# Side-chain replacements in a minibinder against a CENP-V/GFA domain-containing protein

The target was a CENP-V/GFA domain-containing protein from Alphaproteobacteria.

Target sequence: MSGDSETYQGICYCGACSVSAAGKPMVMAYCHCHSCRKWHSAPVNAWCLWSADNVSLSGPTVQSDKNDESHRVSCGKCGGALVNIKPGKDIVAVYAMSLDESGLSFEPTFHIFYGERVFDMADGLPKWKTVPTSFGGDGVAMPEPDKTGWISLNTRAQG

Starting minibinder sequence: GISLEEMLKSVYNGIGLETLIEKLRNKGMSLEEVKEALEELKEFVKGNEELKKKVEEALEIIEEKLKEQ

In silico complex, binder last:
Amino acid sequence: MSGDSETYQGICYCGACSVSAAGKPMVMAYCHCHSCRKWHSAPVNAWCLWSADNVSLSGPTVQSDKNDESHRVSCGKCGGALVNIKPGKDIVAVYAMSLDESGLSFEPTFHIFYGERVFDMADGLPKWKTVPTSFGGDGVAMPEPDKTGWISLNTRAQG
Amino acid sequence: GISLEEMLKSVYNGIGLETLIEKLRNKGMSLEEVKEALEELKEFVKGNEELKKKVEEALEIIEEKLKEQ
């Protein structure tokens, strides 16, 4: 039985949808993949994982599926991104910014799909090109960048 | 291998560490591969003390099984 009774609550931009997450997240991390960047219109996605039993949504949500791998949920009124629920899985990814001002301390422990990044983050956290081999990725750890900042994606071949 | 989400759910729900190991072995993972997955999981969940402890317990069982080989 969990001893943590804290509940984190957040709302979308317009306030019509809310998300509630009970207890400490299992994982907090960054994803740099192209799909996250496109959907969020942002250089990186900060996300948290919880058991589905601990997450509640309310309000007029809509879902957007590109494929069977993810189930992206946002507010049907303002478009604010809330969670990713993959069918058949009992784990919910709650986008950290949907819990902005909830009292949650975002303390990420790693980066995934760092090979697809557009923005370097010199934060000292482990950085995986995709994900570890154990979880179906290429298992390549990437070096810590020298500085935080934007990356050119179209590097010319000559010096 | 196994998805991070599937592994998290199994550890979180406490389905029994021997049962978890058997499930992973049935997916074709060697004991060494199970250990690697649990070590990576431990790093991923290290901000959650309760879950970290469960992963550490699973690692102790794996180490015992590896010594029996």

All structures and binding effects described here came from computation, not from experiment.

## The binder's N-terminal loop

The first variant carried Ile2→Gln, at a binder residue that only grazed the target's Ser134 and Phe135. It ranked lower than its parent, the starting design. Gln2 kept the same faint contacts, so they did not explain the loss, although a polar amide may suit the neighborhood of an aromatic ring less well than isoleucine does.

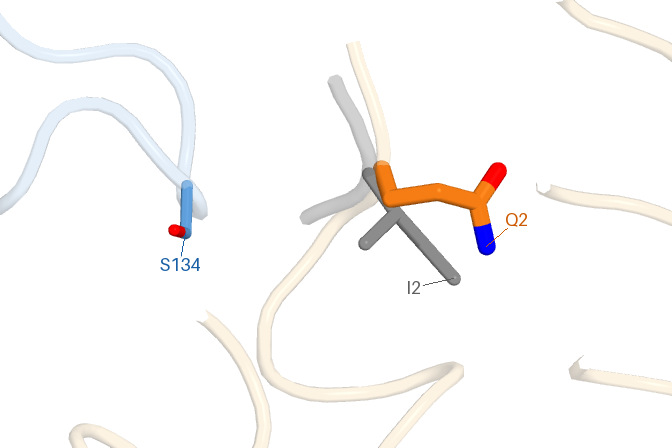
Ile2→Gln, with the old side chain in gray, the new one in orange and the target's Ser134 in blue. These views use one predicted model apiece and draw its polar contacts as dashes; the discussion ignores those that don't recur across predictions.

Each variant was built on the parent, meaning the best design so far, so Ile2→Tyr replaced the same lightly engaged isoleucine. Predicted affinity fell. Tyr2 brushed the target's Ser134 but no longer Phe135, and a new salt bridge from binder Glu5 to target Lys86 did not compensate. Together, the two replacements suggested a preference for a compact, nonpolar side chain here.

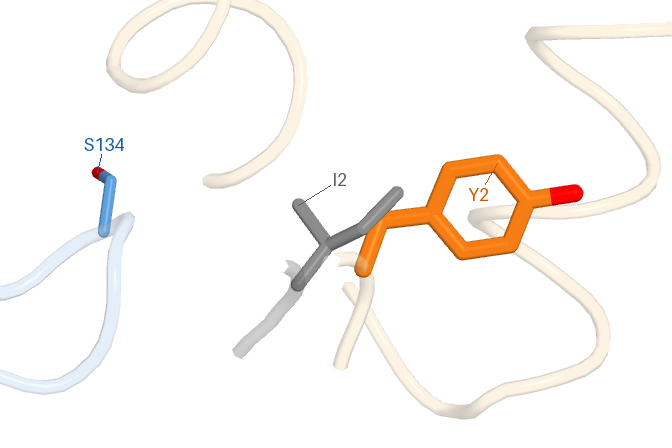
Ile2→Tyr beside the target's Ser134.

## The surfaces around target Met26 and Phe135

Asn48→Val changed a binder loop residue that hydrogen-bonded to the backbone of target Pro25. The variant ranked far lower, and it could not be placed reliably on the target. Valine's side chain cannot form hydrogen bonds, and its branching restricts the backbone, so the replacement may have both removed an anchor and distorted the loop.

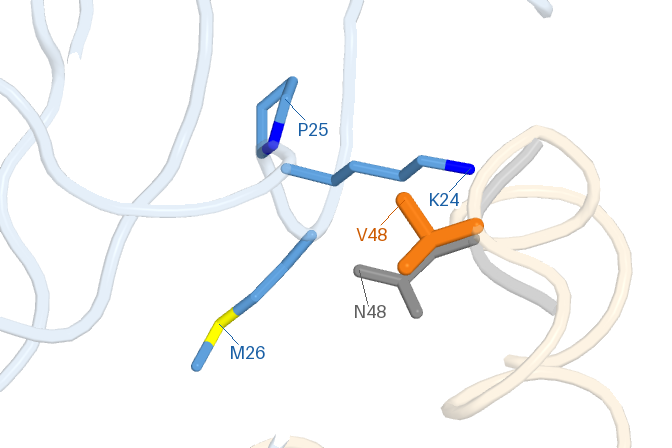
Asn48→Val, with the variant laid onto the parent's pose near target Lys24, Pro25 and Met26.

Ser3→Asp, Lys46→Asn and Leu51→Tyr came together. In the parent, Ser3 lay at the edge of target Phe135, Lys46 rested against target Thr109, and Leu51 against target Met26. Predicted affinity fell sharply, and no dependable model of the complex emerged. Disturbed packing at either of the last two sites was plausible, but no single replacement could be blamed.

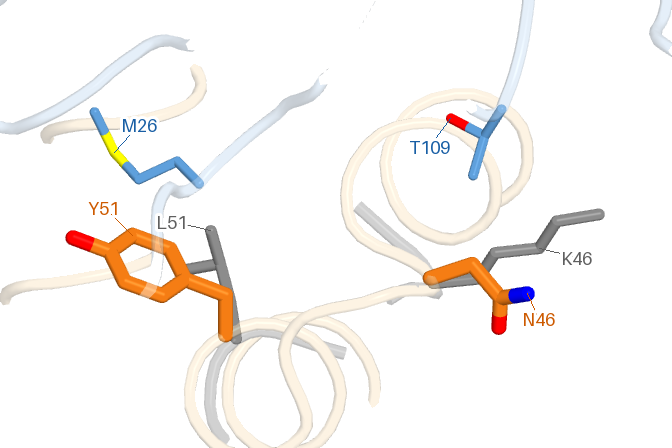
Leu51→Tyr and Lys46→Asn with the target's Met26 and Thr109.

The next variant combined Met7→Trp, Glu36→Asn and Glu43→Arg. Binder Met7 had packed against target Phe135, while Glu36 and Glu43 had skimmed target Ser134 and Thr109, respectively. This combination ranked far below the parent, with its binding position uncertain. A rigid indole may not have fitted where flexible methionine did, though the shift toward positive charge could also have mattered.

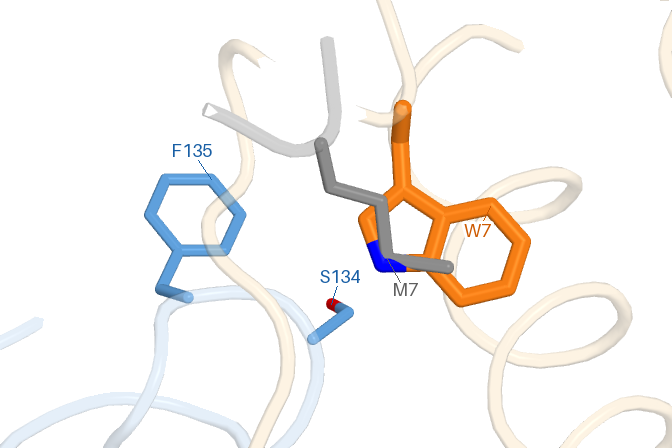
Met7→Trp near the target's Ser134 and Phe135.

Leu8→Gly, Phe44→Ile and Asn48→Ser reached across the interface. Binder Leu8 had covered target Met26 and Val27, Phe44 had lain against target Phe110, Pro132 and Phe135, and Asn48 had bonded to the backbone of target Pro25. The result was a large drop in predicted affinity, with no trustworthy bound arrangement. Glycine removes a packing side chain and tends to destabilize helices, but its share of the loss could not be separated from the others.

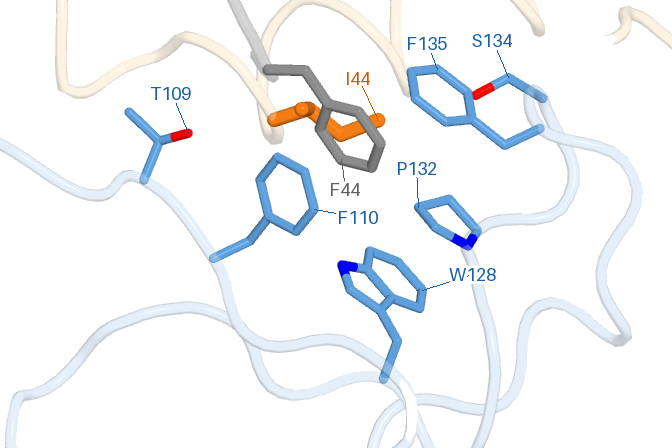
Phe44→Ile among target Thr109, Phe110, Trp128, Pro132, Ser134 and Phe135.

Leu51→Trp, made alone, enlarged the binder's helix 4 residue that leaned on target Met26. It ranked lower. Trp51 hydrogen-bonded to that methionine's backbone and reached target Val27, but the binder shifted. Its Leu4 gained target Phe110 and its Glu5 gained target Leu49 and Lys86, while its Leu8 left target Met26 and Val27 and its Lys9 left target Asp90. Making room for the indole apparently cost more than the new contacts returned.

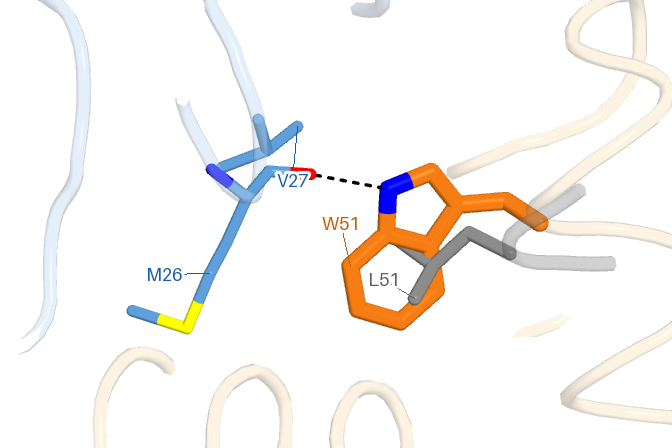
Leu51→Trp at target Met26 and Val27, with the old binder laid onto the new pose.

Phe44→Ile was then tried by itself. The phenylalanine, in the binder's helix 3, had met target Phe110, Pro132 and Phe135, while its backbone hydrogen-bonded to target Thr109. Predicted affinity fell. Ile44 kept those partners and added target Val27, and binder Glu40 gained hydrogen bonds to the backbone of target Thr133 and Ser134. However, binder Met7 lost target Phe135, and binder Tyr12 lost target Ser51 and Asn54. Phenylalanine's shape may therefore have helped seat helix 1 as well as its own helix.

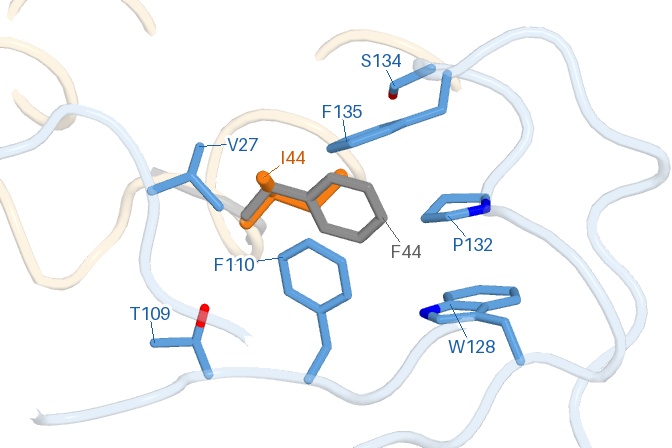
Phe44→Ile surrounded by target residues including Val27, Phe110, Pro132 and Phe135.

Glu5→Ile, Glu40→Phe and Leu41→Trp were introduced together. Binder Glu5 had touched target Ile91, Glu40 had stretched along target Trp128, Pro132 and Phe135, and Leu41 had just reached that same Phe135. The variant ranked much lower and lacked a credible docked position. Two added aromatic rings on helix 3 may have crowded the site, since even a nonpolar surface has limited room.

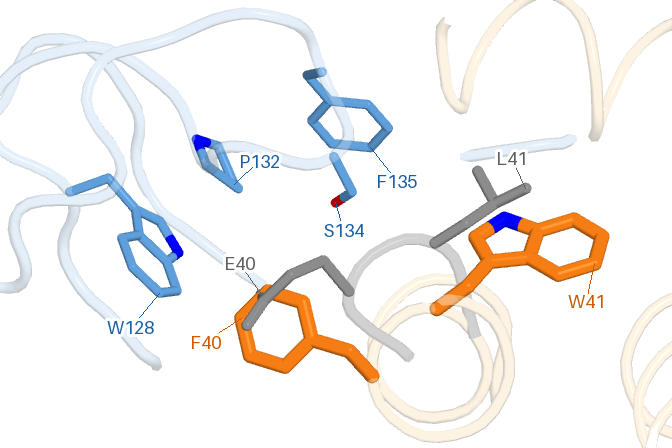
Glu40→Phe and Leu41→Trp beside target Trp128, Pro132, Ser134 and Phe135.

Leu51→Phe returned to the binder leucine lying against target Met26. The variant ranked below the parent. Phe51 retained that contact, and binder Asn48 gained a hydrogen bond to the backbone of target Lys24, so the contacts offered no clear explanation. Every variant with an aromatic residue at position 51 had lost ground, which suggested that leucine's smaller size fitted better.

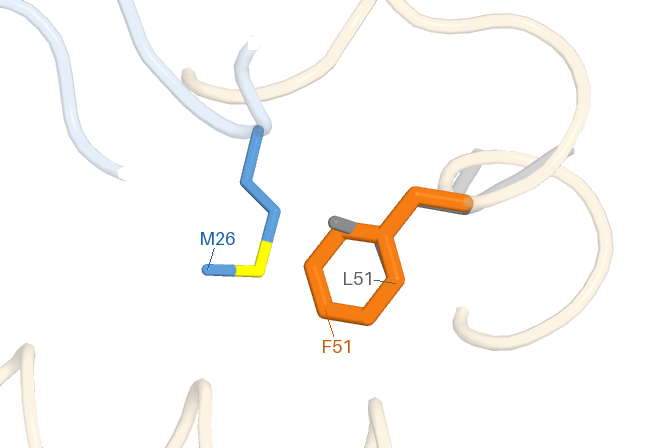
Leu51→Phe against the target's Met26.

## The target loop around Ser134 and the facing helices

Ile2→Thr, Ser3→Phe and Glu5→Val remodelled the binder's N-terminal end. Ile2 and Ser3 had made only glancing contact around target Phe135, and Glu5 had rested on target Ile91. Predicted affinity went down. Val5 kept that contact, Thr2 stayed peripheral, and Phe3 settled against target Ser134 and Phe135. Binder Ala37 also reached the serine, but Met7 lost target Phe135 and Glu40 lost target Pro132. The new ring may have displaced existing packing, though its effect was not isolated.

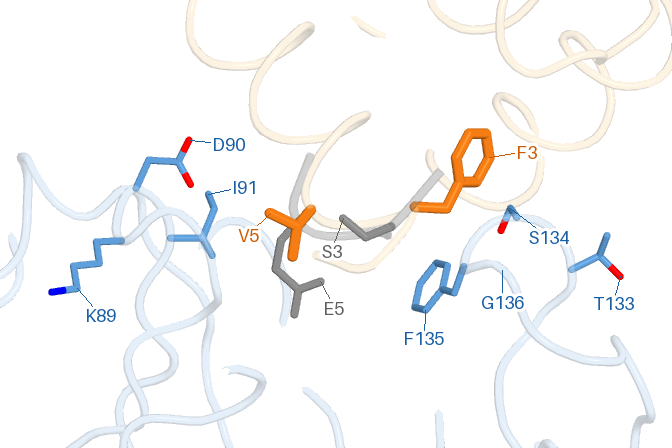
Ser3→Phe and Glu5→Val with target residues including Ile91, Ser134 and Phe135.

Glu40→Asp shortened by one carbon the binder side chain that ran along target Trp128, Pro132 and Phe135. This variant ranked higher and became the parent. Asp40 gave up the tryptophan, stayed against the proline and phenylalanine, and formed a hydrogen bond to target Ser134. Because the charge was unchanged, the likely advantage was reach: the shorter side chain could offer its carboxylate a polar partner in largely nonpolar surroundings.

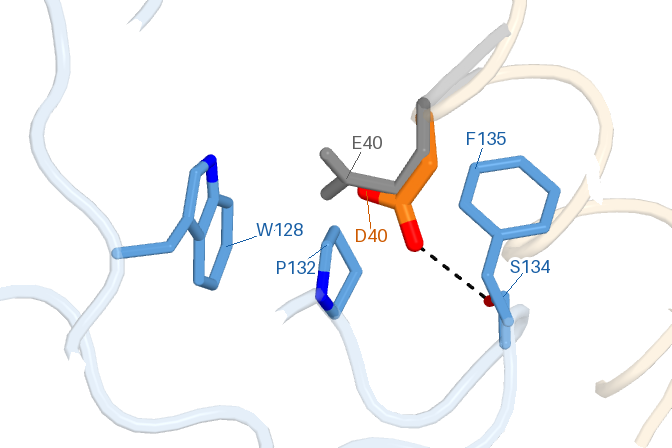
Glu40→Asp among target Trp128, Pro132, Ser134 and Phe135.

With Asp40 carried forward, the next variant added Leu4→Ile, Glu36→Asn and Glu50→Trp. Binder Leu4 had pressed against target Phe135, Glu36 had grazed target Ser134, and Glu50 had no lasting partner on the target. Predicted affinity fell steeply. The new residues showed the same contact pattern as the old, leaving the loss unexplained at the interface. The binder's helices may have suffered, as isoleucine and asparagine favor helix less than the residues they replaced.

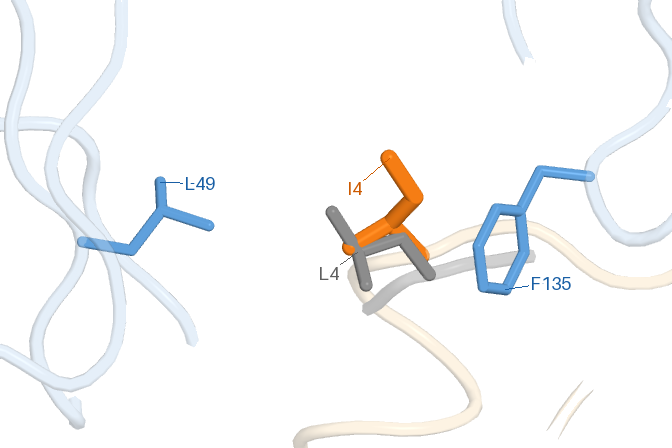
Leu4→Ile near the target's Leu49 and Phe135.

Lys9→Ile, Tyr12→Trp and Phe44→Tyr followed. Binder Lys9 had touched target Asp90, and Tyr12 had lain on target Met26 and Ser51 while hydrogen-bonding to target Asn54. In this parent, Phe44 reached target Trp128 as well as its earlier partners. The variant ranked far lower.

Ile9 spread onto target Ser51 and Ile91, Tyr44 hydrogen-bonded to target Trp128, and binder Ser3 and Glu5 gained polar links to target Lys89 and Lys86. Against this, Trp12 lacked the bond to target Asn54, and Asp40 slipped off target Pro132. Those losses, or the cost of burying a new hydroxyl, may have outweighed the gains.

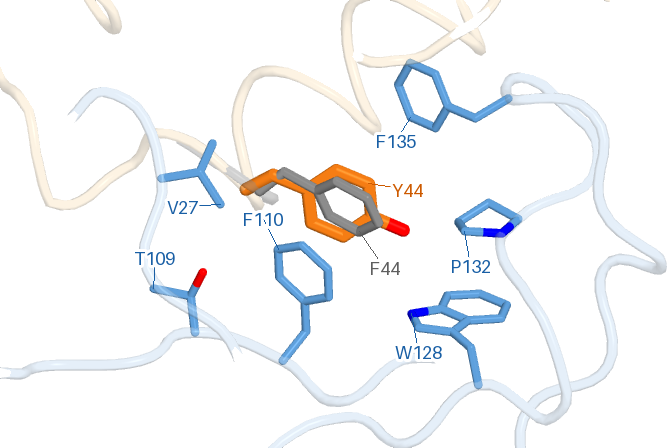
Phe44→Tyr among target Val27, Thr109, Phe110, Trp128, Pro132 and Phe135.

Another variant joined Asp40→Gly, Lys46→Ile and Glu50→Asp. Binder Asp40 had engaged target Pro132, Ser134 and Phe135, Lys46 had leaned on target Thr109, and Glu50 had made no persistent contact. A large fall in predicted affinity followed, and the complex could not be modelled with confidence. Removing the aspartate side chain and its hydrogen bond was a plausible cause, although the other replacements may have contributed.

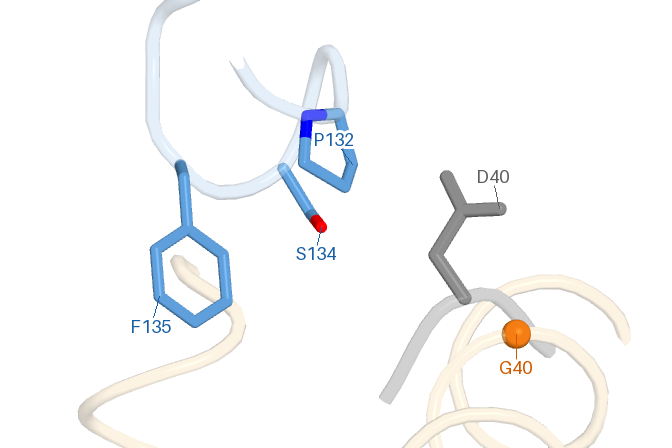
Asp40→Gly facing target Pro132, Ser134 and Phe135.

## The rim near target Thr109, Trp128 and Asp90

Gly47→Asn added a side chain where the binder's loop only just met target Thr109. The ranking was essentially unchanged, and the parent was kept. Asn47 packed against that threonine, hydrogen-bonded to the backbone of target Glu107, and used its own backbone to bond to target Lys24. Exposed hydrogen bonds compete with water, which may be why these brought no clear benefit.

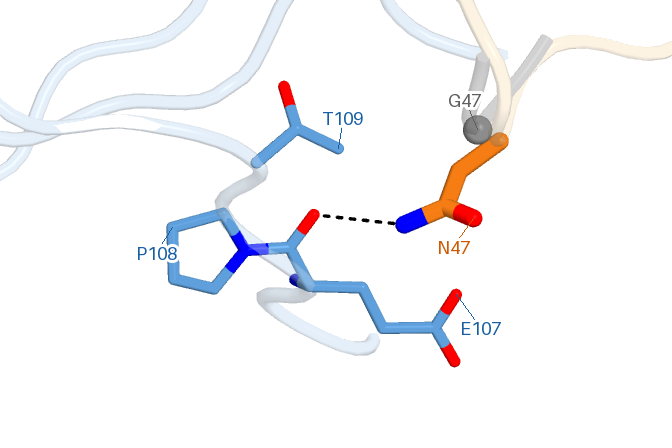
Gly47→Asn beside target Glu107, Pro108 and Thr109.

Gly16→Met, Asp40→Glu and Lys65→Val came next. Of the old binder residues, only Asp40 had steadily contacted the target, at its Pro132, Ser134 and Phe135. The variant ranked much lower. Glu40 regained target Trp128 and lost the serine hydrogen bond, undoing the earlier replacement. That probably explained part of the drop, while the other two changes may have affected the binder's fold.

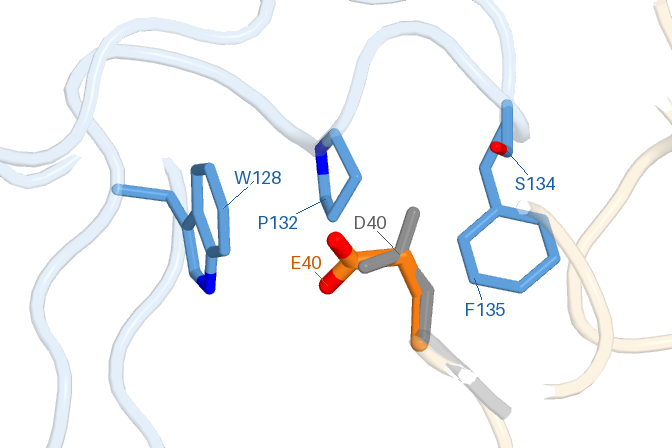
Asp40→Glu with target Trp128, Pro132, Ser134 and Phe135.

Lys9→Met and Asn13→Lys were then combined with Gly47→Asn. Binder Lys9 had rested on target Asp90, Asn13 had lacked a steady partner, and Gly47 had skimmed target Thr109. Predicted affinity rose, and all three replacements passed into the new parent.

Met9 lay across target Met26, Ser51, Asp90 and Ile91, while Lys13, one helical turn along, formed a salt bridge with that aspartate. Binder Glu5 paired with target Lys86, and Asn47 again met target Glu107 and Thr109. Since Gly47→Asn alone had been neutral, the helix 1 pair was the likelier source of the gain, with methionine supplying flexible nonpolar packing and lysine the complementary charge. Neither was tested separately.

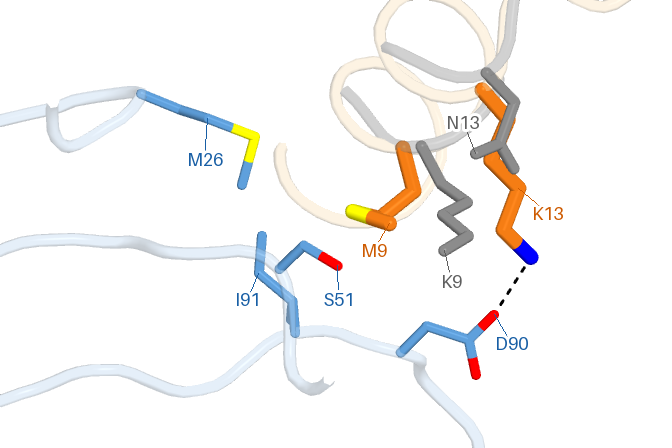
Lys9→Met and Asn13→Lys facing target Met26, Ser51, Asp90 and Ile91.

On this parent, Glu43→Phe replaced a helix 3 residue that lightly brushed target Thr109 and Pro126. It ranked lower. Phe43 sat more closely against both, so the contacts alone did not account for the result. Packing at the rim may have been too shallow to repay exchanging a well-solvated glutamate for a partly exposed ring.

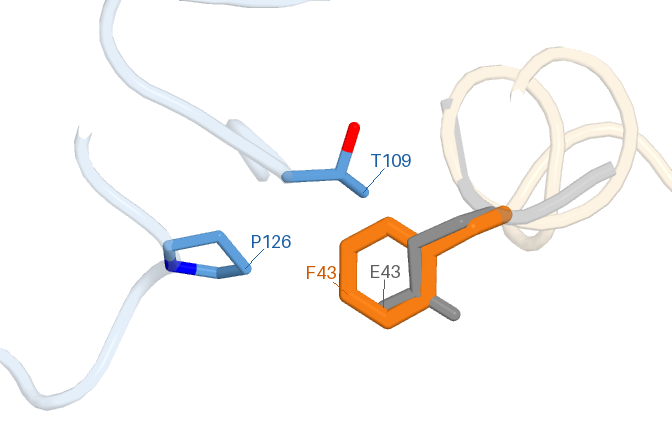
Glu43→Phe near the target's Thr109 and Pro126.

## The interface as a whole

The best design carried Lys9→Met, Asn13→Lys, Glu40→Asp and Gly47→Asn. It ranked higher than the starting design, and its interface was predicted with confidence.

Final sequence: GISLEEMLMSVYKGIGLETLIEKLRNKGMSLEEVKEALEDLKEFVKNNEELKKKVEEALEIIEEKLKEQ

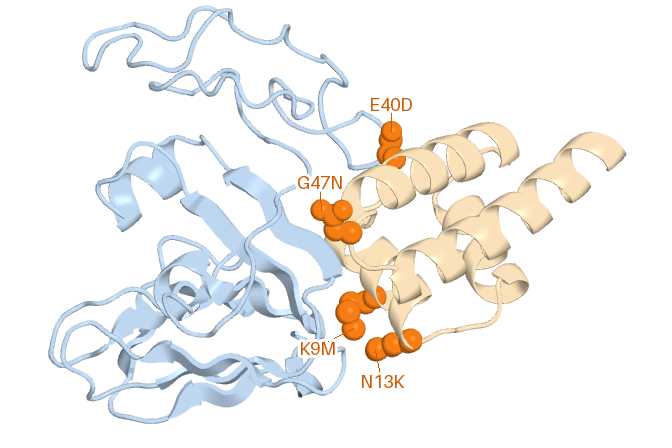
The final complex, with the target in pale blue, the binder in pale orange and the side chains that differ from the start as orange spheres.

The predictions favored a binder that covered two nonpolar areas of the target with side chains of matching size. Binder Ile2, Leu4, Met7 and Phe44 gathered around target Phe135, with Phe44 also reaching target Phe110 and Pro132. Binder Leu8, Met9, Tyr12 and Leu51 surrounded target Met26, and the first two extended to target Ile91. Single replacements supported keeping isoleucine at position 2, phenylalanine at 44 and leucine at 51.

Around this core, the predictions favored well-placed polar groups, most clearly a short acid at binder position 40 for target Ser134 and asparagine at 48 for the backbone of target Pro25. Binder Lys13 opposite target Asp90, Glu5 opposite target Lys86, and Tyr12 bonded to target Asn54 completed the pattern, though none was tested alone. Binder Asn47 appeared optional.

The predictions disfavored aromatic residues at binder positions 43 and 51, glutamine or tyrosine at 2, and valine at 48. Extra contacts were an unreliable guide to predicted affinity, especially when they came at the expense of those that helix 1 already made.